User: The target is a hydrolase from an unclassified Fictibacillus, possibly just one domain of it: MGLLKNGCGCNNAAAAAEENNCVGCACDQLRNLRVGTEIESILIKGKELEDLDDINFISFDSKTCCATFIARRNSDRVIFTLDCRKIDAIFFELED

The starting design is a 78-residue minibinder: SAELFRQLLEAMLKNGGGDALKALDEAAAGFNVEDVDVDDDEVEQARRVLSILGVDDATETQVRNFARFMRAVQAENS

Predicted complex (target, then binder):
């Protein structure tokens, strides 16, 4: 396809099976997740995002499939965004 | 409004401490949050997120306003 795409890389979804639906288990979980939920770890391509502590879910944008989190990294605080379709697994903190 | 919340979080992370609370107060004034009751669970979640942002001494009003931002974002996540 000779498409002239102005690529914001994370938003360039050509959903083959579902239009505008963020397809995937992680997307389904994040869509329904309460803002402020604690997350143990996130895997992308089978690899855990390292050096992140106290990951908390902040928001999900179903139009872009982008999920935003806050966390601590080596005593610093970070905010970061992931394309939920690229997340392989989410491990949640269980306090009870 | 998720974009505005993300911008607020970035500002709070950058400033820390009392400057973060000032950013929250300015956002709440500009956003004109209603005085809608948030429940105790929402307040506790807001305190946890504020603690991650480096804010441990927010007043009850500030925490409730932050919880209202979180609720507004949650309503947009559908």
């Amino acid at each position: 396809m000779g498409l002239l795409k102005n690529g914001c890389g994370c938003n360039n979804a050509a959903a083959a099976a579902e239009e505008n639906n963020c397809v995937g288990c992680a997307c389904d979980q994040l869509r329904n997740l309460r803002v402020g939920t604690e997350i143990e770890s996130i895997l992308i391509k089978g690899k855990e995002l390292e050096d992140l502590d106290d990951i908390n879910f902040i928001s999900f944008d179903s139009k872009t499939c982008c999920a935003t989190f806050i966390a601590r990294r080596n005593s610093d605080r970070v905010i970061f965004t992931l394309d939920c379709r690229k997340i392989d697994a989410i491990f949640f903190e269980l306090e009870d | 409004s998720a974009e505005l919340f993300r911008q607020l979080l970035e500002a709070m992370l950058k400033n820390g401490g009392g400057d973060a609370l000032k950013a929250l107060d300015e956002a709440a004034a500009g956003f004109n949050v209603e005085d809608v009751d948030v429940d105790d669970d929402e307040v506790e979640q807001a305190r946890r997120v504020l603690s991650i942002l480096g804010v441990d001494d927010a007043t009850e009003t500030q925490v409730r306003n932050f919880a209202r931002f979180m609720r507004a974002v949650q309503a947009e996540n559908s």

Where do they meet?

Reply: All structures and binding outcomes here are computed predictions, with no experimental measurement behind them. The site includes the target's strand residues Ile58, Ser59, Phe60, Ile70, Arg77 and Ile79, and its loop from Leu33 to Glu38. The binder's first, third and fourth helices lie against it. Each variant is compared with the parent sequence, the best design up to that point.

User: What happens with tyrosine in place of the binder's Leu53, in helix 3?

Reply: Leu53 rests against the target's Ile70. The variant is a poorer predicted binder. No reliable pose emerges, perhaps because the ring is too bulky here.

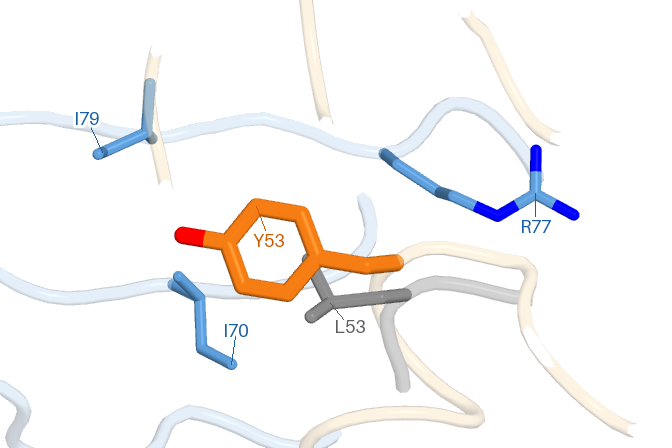
Tyrosine replacing Leu53 near the target's Ile70, Arg77 and Ile79, with the old side chain gray, the new one orange and target residues blue. The close-ups each come from a single predicted structure, whose polar contacts are dashed; the description keeps to bonds found in a majority of the models.

User: And aspartate in place of Arg6, with valine in place of Asn77?

Reply: Arg6, in helix 1, grazes the target's Thr68, Ile79 and Thr81. Asn77, in helix 4, meets the target's Ser59 and Phe60, hydrogen bonding to the latter's backbone. The modelled interaction gets much weaker, and the binder's placement becomes uncertain. Valine's side chain cannot make that bond, but either substitution could be responsible.

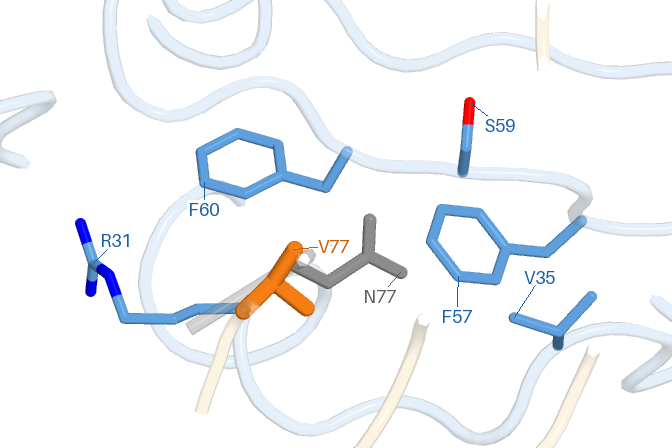
Valine replacing Asn77, with the target's Val35, Ser59 and Phe60.

User: What about arginine in place of Gln45, in helix 3?

Reply: Gln45 lies against the target's Arg34. This variant is predicted to bind far more tightly and becomes the parent sequence. Arg45 touches the target's Arg34 and Gly36, while the binder's Asp41 gains a salt bridge to Arg34 and its Gln74 a hydrogen bond to the target's Val35 backbone. A better fit along the loop apparently outweighs having two positive charges close together.

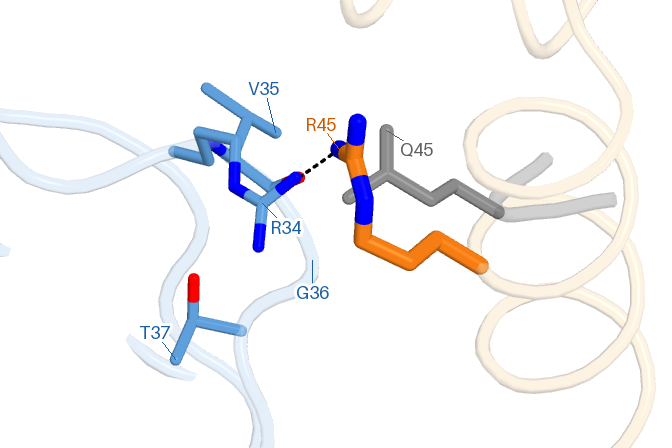
Arginine replacing Gln45 beside the target's Arg34, Val35 and Gly36.

User: Suppose tyrosine goes in place of Arg45 and phenylalanine in place of Val49, in the same helix?

Reply: Arg45 contacts the target's Arg34 and Gly36, and Val49 its Asn56. Predicted binding is essentially unchanged, so the parent sequence stays. Tyr45 hydrogen bonds to the target's backbone at Val35 and Thr37, and Phe49 reaches its Gly36, Asn56 and Ile58. However, the binder's Asp41 loses its salt bridge, and its Arg48 loses contacts with the target's Gly36 and Glu38. Gains and losses may cancel.

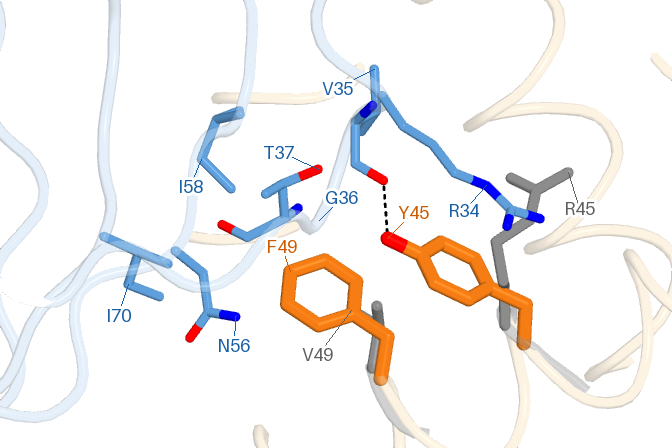
Tyrosine and phenylalanine replacing Arg45 and Val49 near the target's Arg34, Gly36 and Asn56, with the old binder overlaid on the new pose.

User: How about leucine in place of Arg6, with valine in place of Ile52?

Reply: Arg6 only brushes the target's Thr68 and Ile79, while Ile52, in helix 3, touches its Asp54, Asn56, Ile70 and Ala71. The pair gives a better predicted binder, and both carry forward. Leu6 settles against Thr68, and Val52 keeps just Ile70 and Ala71. Nonpolar side chains of these sizes may fit more neatly, though their contributions cannot be separated here.

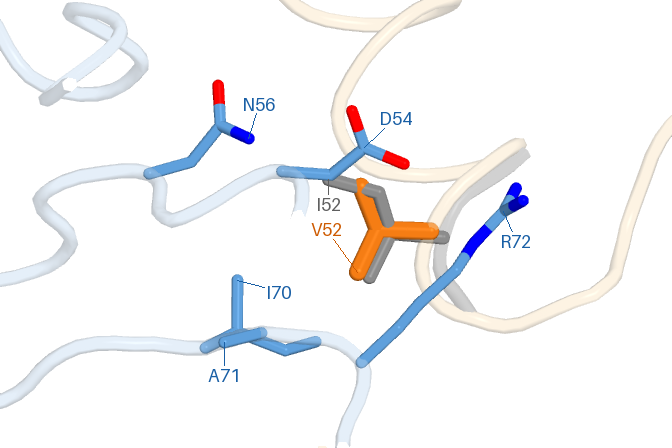
Valine replacing Ile52 among the target's Asp54, Asn56, Ile70 and Ala71.

User: What does arginine in place of Ala2 do?

Reply: Ala2, in helix 1, has no lasting contact with the target. The modelled interaction stays about as strong, and alanine remains. Arg2 reaches the target's Ser59, hydrogen bonds to its Phe60 backbone and forms a salt bridge with its Asp61. Competition with water may leave such polar contacts worth little.

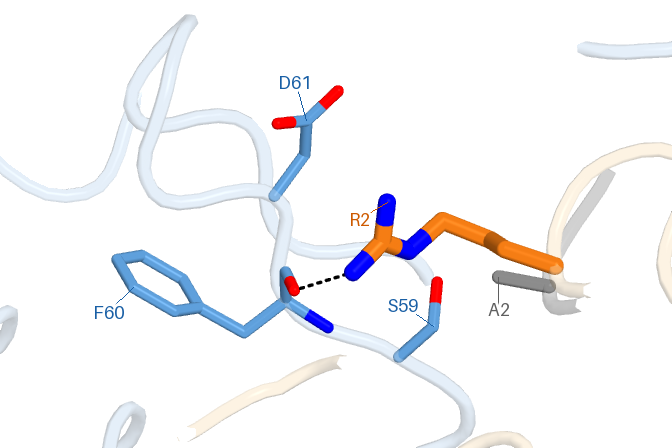
Arginine replacing Ala2, with the target's Ser59, Phe60 and Asp61.

User: And glutamine in place of Ser78, at the binder's C-terminus?

Reply: Ser78 skims the target's Arg31. Predicted binding hardly moves, so serine stays. Gln78 finds no consistent partner, suggesting that this position contributes little.

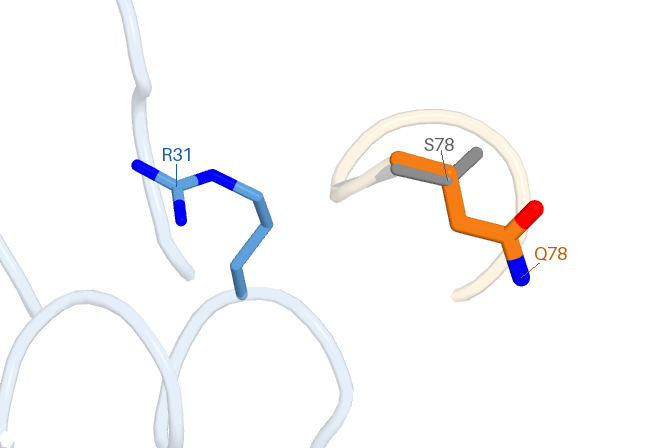
Glutamine replacing Ser78, with the target's Arg31.

User: What follows from tyrosine in place of Val52?

Reply: Val52 sits against the target's Ile70 and Ala71. The variant is predicted to bind much more weakly. Tyr52 touches the target's Asp54, Asn56 and Ile70, but the binder's Val49, Ser51 and Gln74 lose their contacts with the target's Asn56, Arg72 and Val35, respectively. The large ring probably shifts the binder out of position.

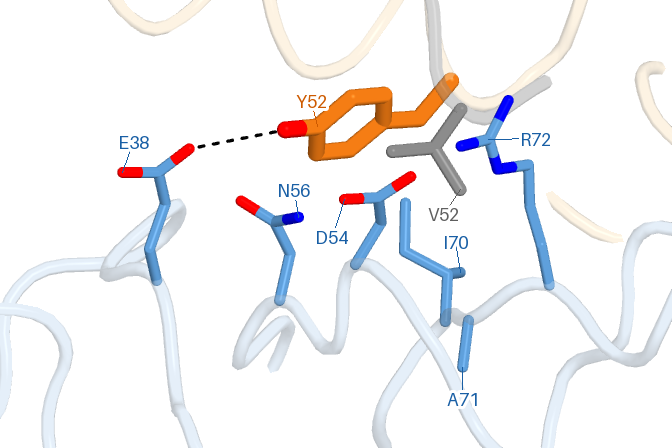
Tyrosine replacing Val52 near the target's Asp54, Asn56 and Ile70.

User: What about lysine in place of Leu53?

Reply: Leu53 still leans on the target's Ile70. Lysine makes a far poorer predicted binder, with no dependable pose. A long, positive side chain is plausibly ill suited to a spot near the target's nonpolar Ile70 and positive Arg77.

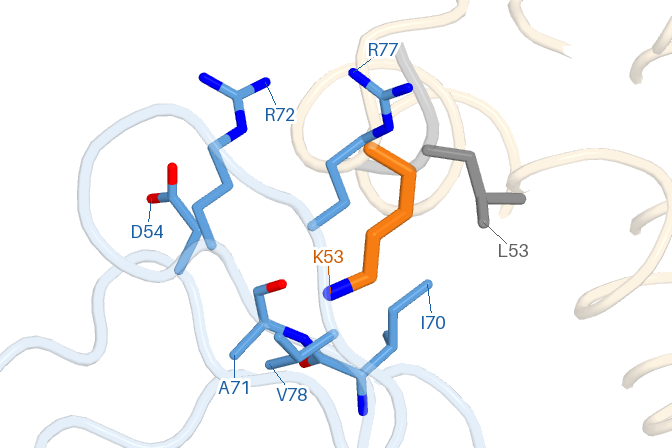
Lysine replacing Leu53 near the target's Ile70, Arg72 and Arg77, with the variant overlaid on the earlier design's pose.

User: And aspartate in place of the binder's Asn77?

Reply: Asn77 touches the target's Ser59 and Phe60 and hydrogen bonds to the Phe60 backbone. With aspartate, the modelled interaction gets weaker. Asp77 still touches Phe60 but loses Ser59 and the bond. The two side chains are similar in shape, so the likely cause is exchanging an amide, which can donate hydrogen bonds, for a charged carboxylate, which cannot.

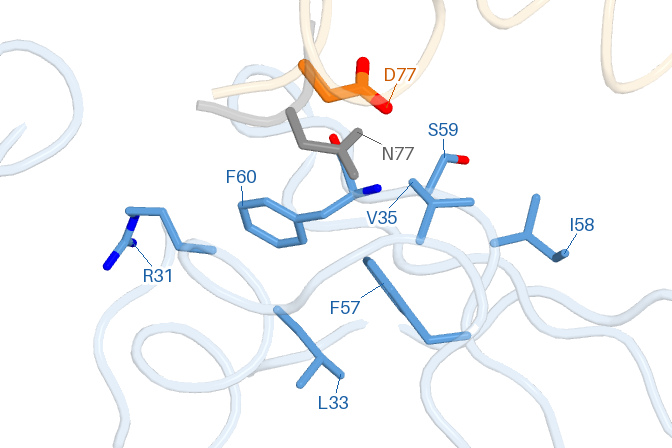
Aspartate replacing Asn77 beside the target's Ser59 and Phe60.

User: How does serine in place of Leu6 fare?

Reply: Leu6 rests on the target's Thr68. Serine is predicted to bind more weakly. It keeps no regular contact with the target, probably being too short to reach Thr68, which suggests that leucine contributes there.

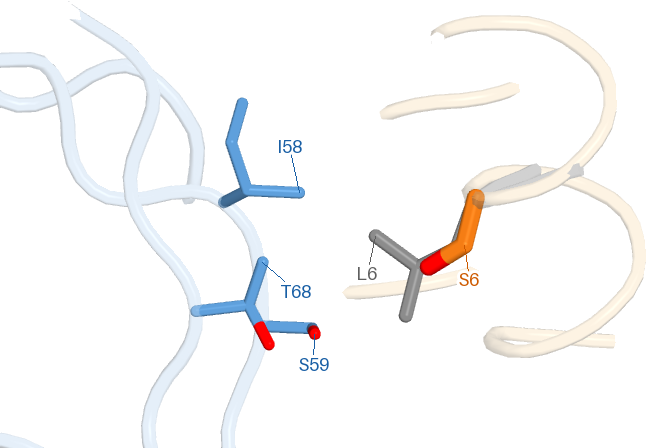
Serine replacing Leu6, with the target's Ile58, Ser59 and Thr68.

User: What if glutamine goes in place of Arg45 and tyrosine in place of Asn77?

Reply: Arg45 lies along the target's Arg34 and Gly36, and Asn77 meets its Ser59 and Phe60. The result is a much poorer predicted binder. Gln45 keeps both neighbors. Tyr77 spreads onto the target's Val35 and Phe57 and hydrogen bonds to its Leu33 backbone instead of Phe60's. The binder's Arg48 also loses a hydrogen bond to the target's Asn56. Both substitutions may hurt, despite the ring's wider reach.

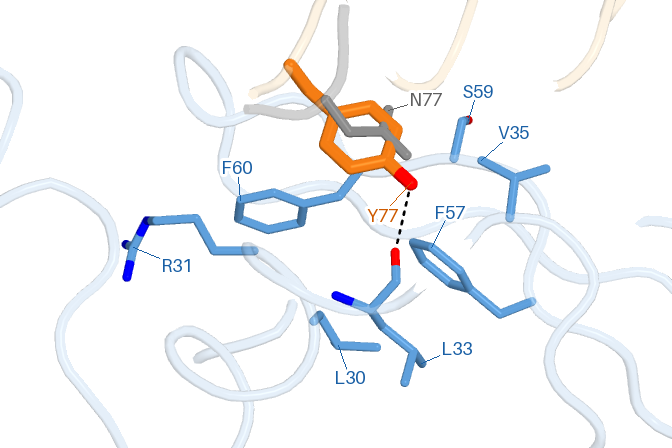
Tyrosine replacing Asn77 among the target's Leu33, Val35, Phe57 and Phe60.

User: And methionine in place of Leu13, in helix 1?

Reply: Leu13 contacts the target's Arg77 and Ile79. The variant is predicted to bind about as tightly, and leucine stays. Met13 keeps those contacts and adds the target's Val78, so a similarly sized nonpolar side chain seems to do the same job.

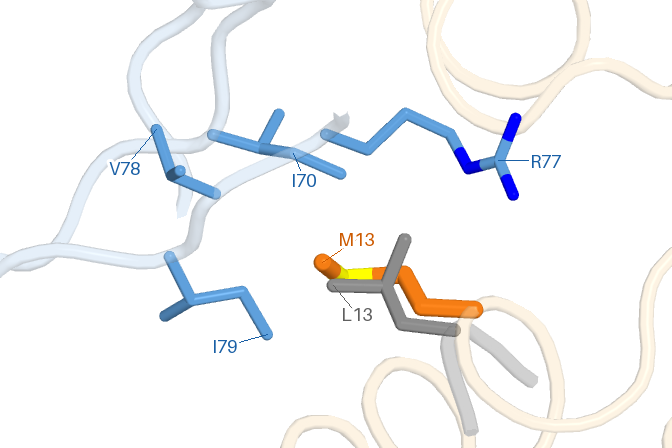
Methionine replacing Leu13 by the target's Arg77, Val78 and Ile79.

User: What happens with alanine in place of Leu53?

Reply: Leu53 is in contact with the target's Ile70. The modelled interaction gets stronger, and Ala53 enters the parent sequence. It only grazes the target's Ile70 and Arg77, while the binder's Leu13 now reaches the target's Val78. Given the tyrosine and lysine results, space here is probably tight, and a small residue may let neighbors seat better.

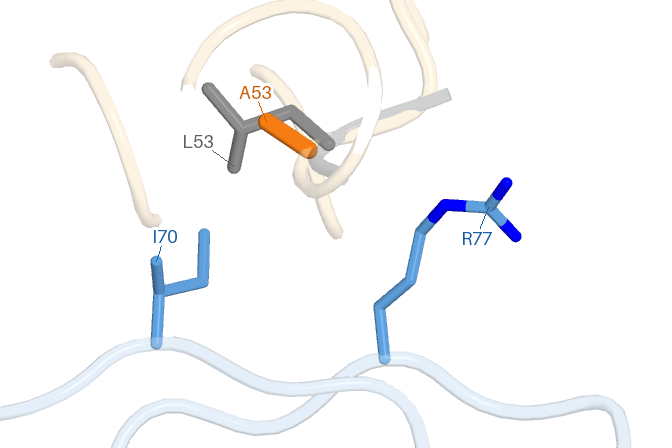
Alanine replacing Leu53, with the target's Ile70 and Arg77.

User: How about alanine in place of Leu13, with glutamine in place of Val52?

Reply: Leu13 covers the target's Arg77, Val78 and Ile79. Val52 touches its Ile70 and Ala71 and makes a backbone hydrogen bond to its Arg77. Predicted binding becomes far weaker. Ala13 hardly reaches the target, and Gln52 trades Ala71 for the target's Asp54, bonding to its backbone. The binder's Arg48 leaves the target's Gly36 and Asn56 and pairs with its Glu95. Lost nonpolar contact and a displaced Arg48 could both matter, and neither substitution can be singled out.

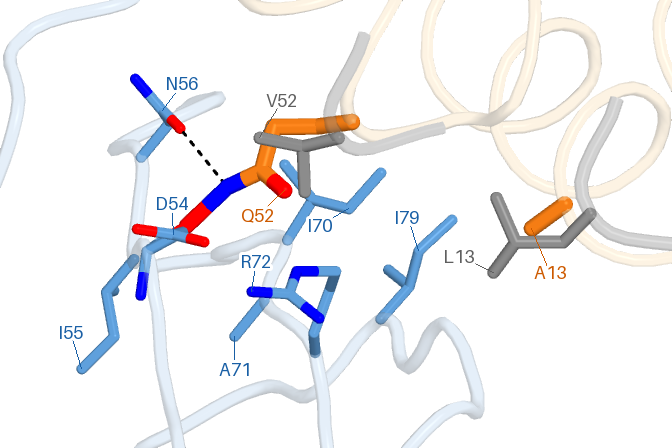
Glutamine replacing Val52 and alanine replacing Leu13, with the target's Asp54, Ile70 and Ile79.

User: What does methionine in place of Leu13 do now that Ala53 is present?

Reply: Leu13 lies across the target's Arg77, Val78 and Ile79. Again the modelled interaction is about equally strong, and leucine is kept. Met13 additionally touches the target's Ile70, with no evident benefit.

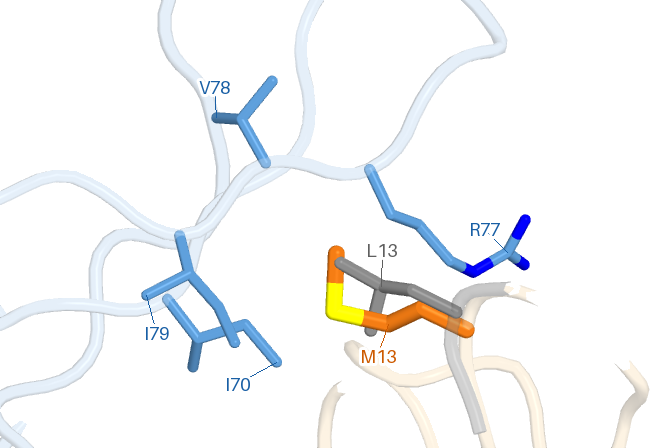
Methionine replacing Leu13 near the target's Ile70, Arg77, Val78 and Ile79.

User: And tyrosine in place of the binder's Gly54, in the loop after helix 3?

Reply: Gly54 makes only glancing contact with the target's Arg77. This variant is a poorer predicted binder. Tyr54 lies against the target's Arg72, Ser75 and Arg77 and hydrogen bonds to the Ser75 backbone. Meanwhile, the binder's Val52 switches its backbone bond from Arg77 to Arg72, and its Arg48 loses close contact with the target's Asn56. The loop may need glycine's small size or backbone freedom.

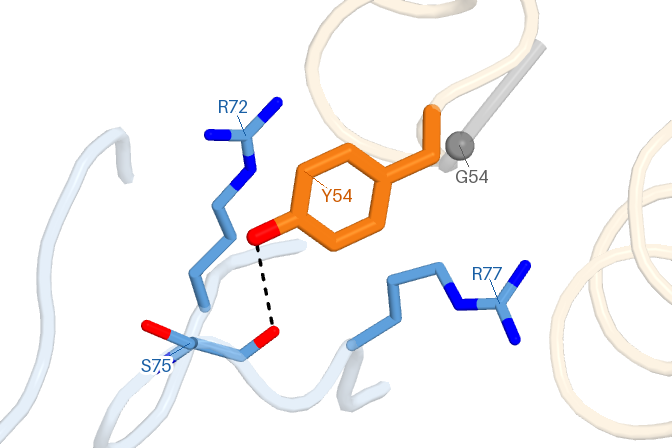
Tyrosine replacing Gly54 beside the target's Arg72, Ser75 and Arg77.

User: What about glutamine in place of Arg45 on its own?

Reply: Arg45 touches the target's Arg34 and Gly36 and hydrogen bonds to its Val35 backbone. The variant is predicted to bind more weakly. Gln45 retains only Arg34, and the binder's Arg48 and Val73 slip away from the target's Asn56 and Ser59, respectively. The shorter side chain seems to hold the loop less well.

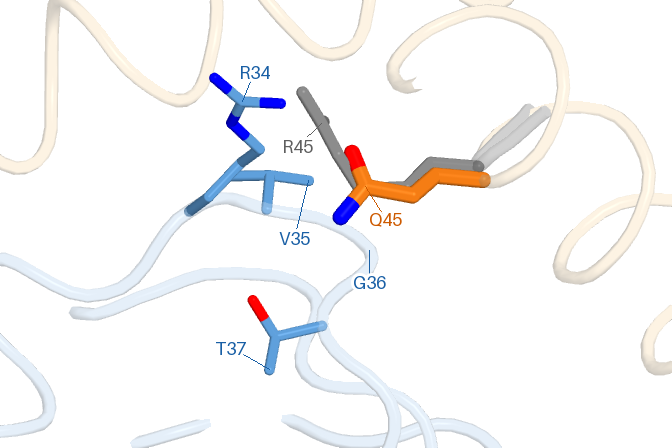
Glutamine replacing Arg45, with the target's Arg34, Val35 and Gly36.

User: And isoleucine in place of Leu9, in helix 1?

Reply: Leu9 sits on the target's Ile58. The modelled interaction gets weaker. Ile9 keeps Ile58 and adds the target's Ile79, but the binder's Leu13 loses the target's Val78, and its Gln74 loses close contact with the target's Val35. Branching nearer the backbone may disturb how the helices sit.

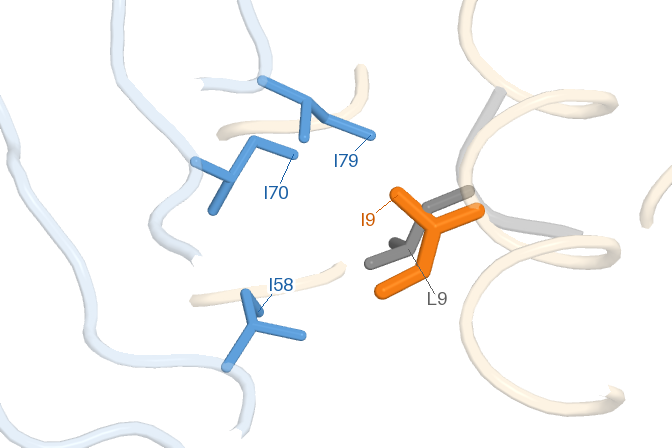
Isoleucine replacing Leu9 near the target's Ile58, Ile70 and Ile79.

User: Which design is best overall?

Reply: It is the one with Leu6, Arg45, Val52 and Ala53, a far better predicted binder than the start, with a confidently modelled interface: SAELFLQLLEAMLKNGGGDALKALDEAAAGFNVEDVDVDDDEVERARRVLSVAGVDDATETQVRNFARFMRAVQAENS

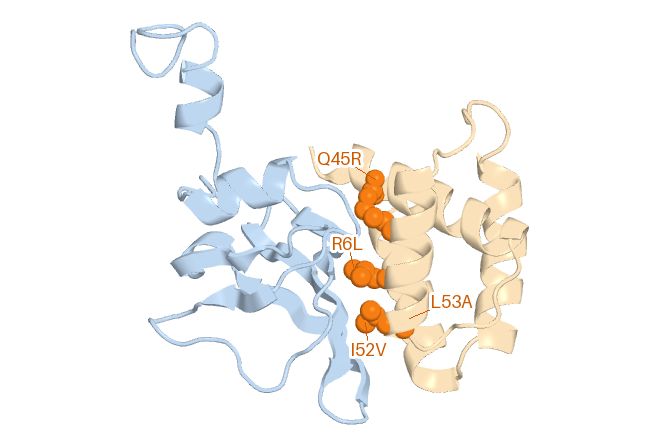
The whole final complex, with the target pale blue, the binder pale orange and side chains that differ from the start as orange spheres.

User: What does this target want from a binder?

Reply: The predictions favor a nonpolar face on helix 1: Phe5 and Leu9 against the target's Ile58, Leu6 against its Thr68, and leucine or methionine at position 13 over its Arg77, Val78 and Ile79.

In helix 3, they favor Arg45 along the target's Arg34 to Gly36, with the binder's Asp41 and Arg48 forming salt bridges to the target's Arg34 and Glu38. Near the target's Ile70 and Arg77, they favor compact residues: Val52, Ala53 and Gly54.

In helix 4, Met70, Val73 and Gln74 gather around the target's Val35, though none is varied here. Asparagine is favored at binder position 77, where it hydrogen bonds to the target's Phe60 backbone.

The predictions argue against tyrosine at binder positions 52 to 54, lysine at 53, aspartate at 77, glutamine at 45, serine at 6 and isoleucine at 9. New contacts alone do not ensure tighter predicted binding, especially when existing ones are lost.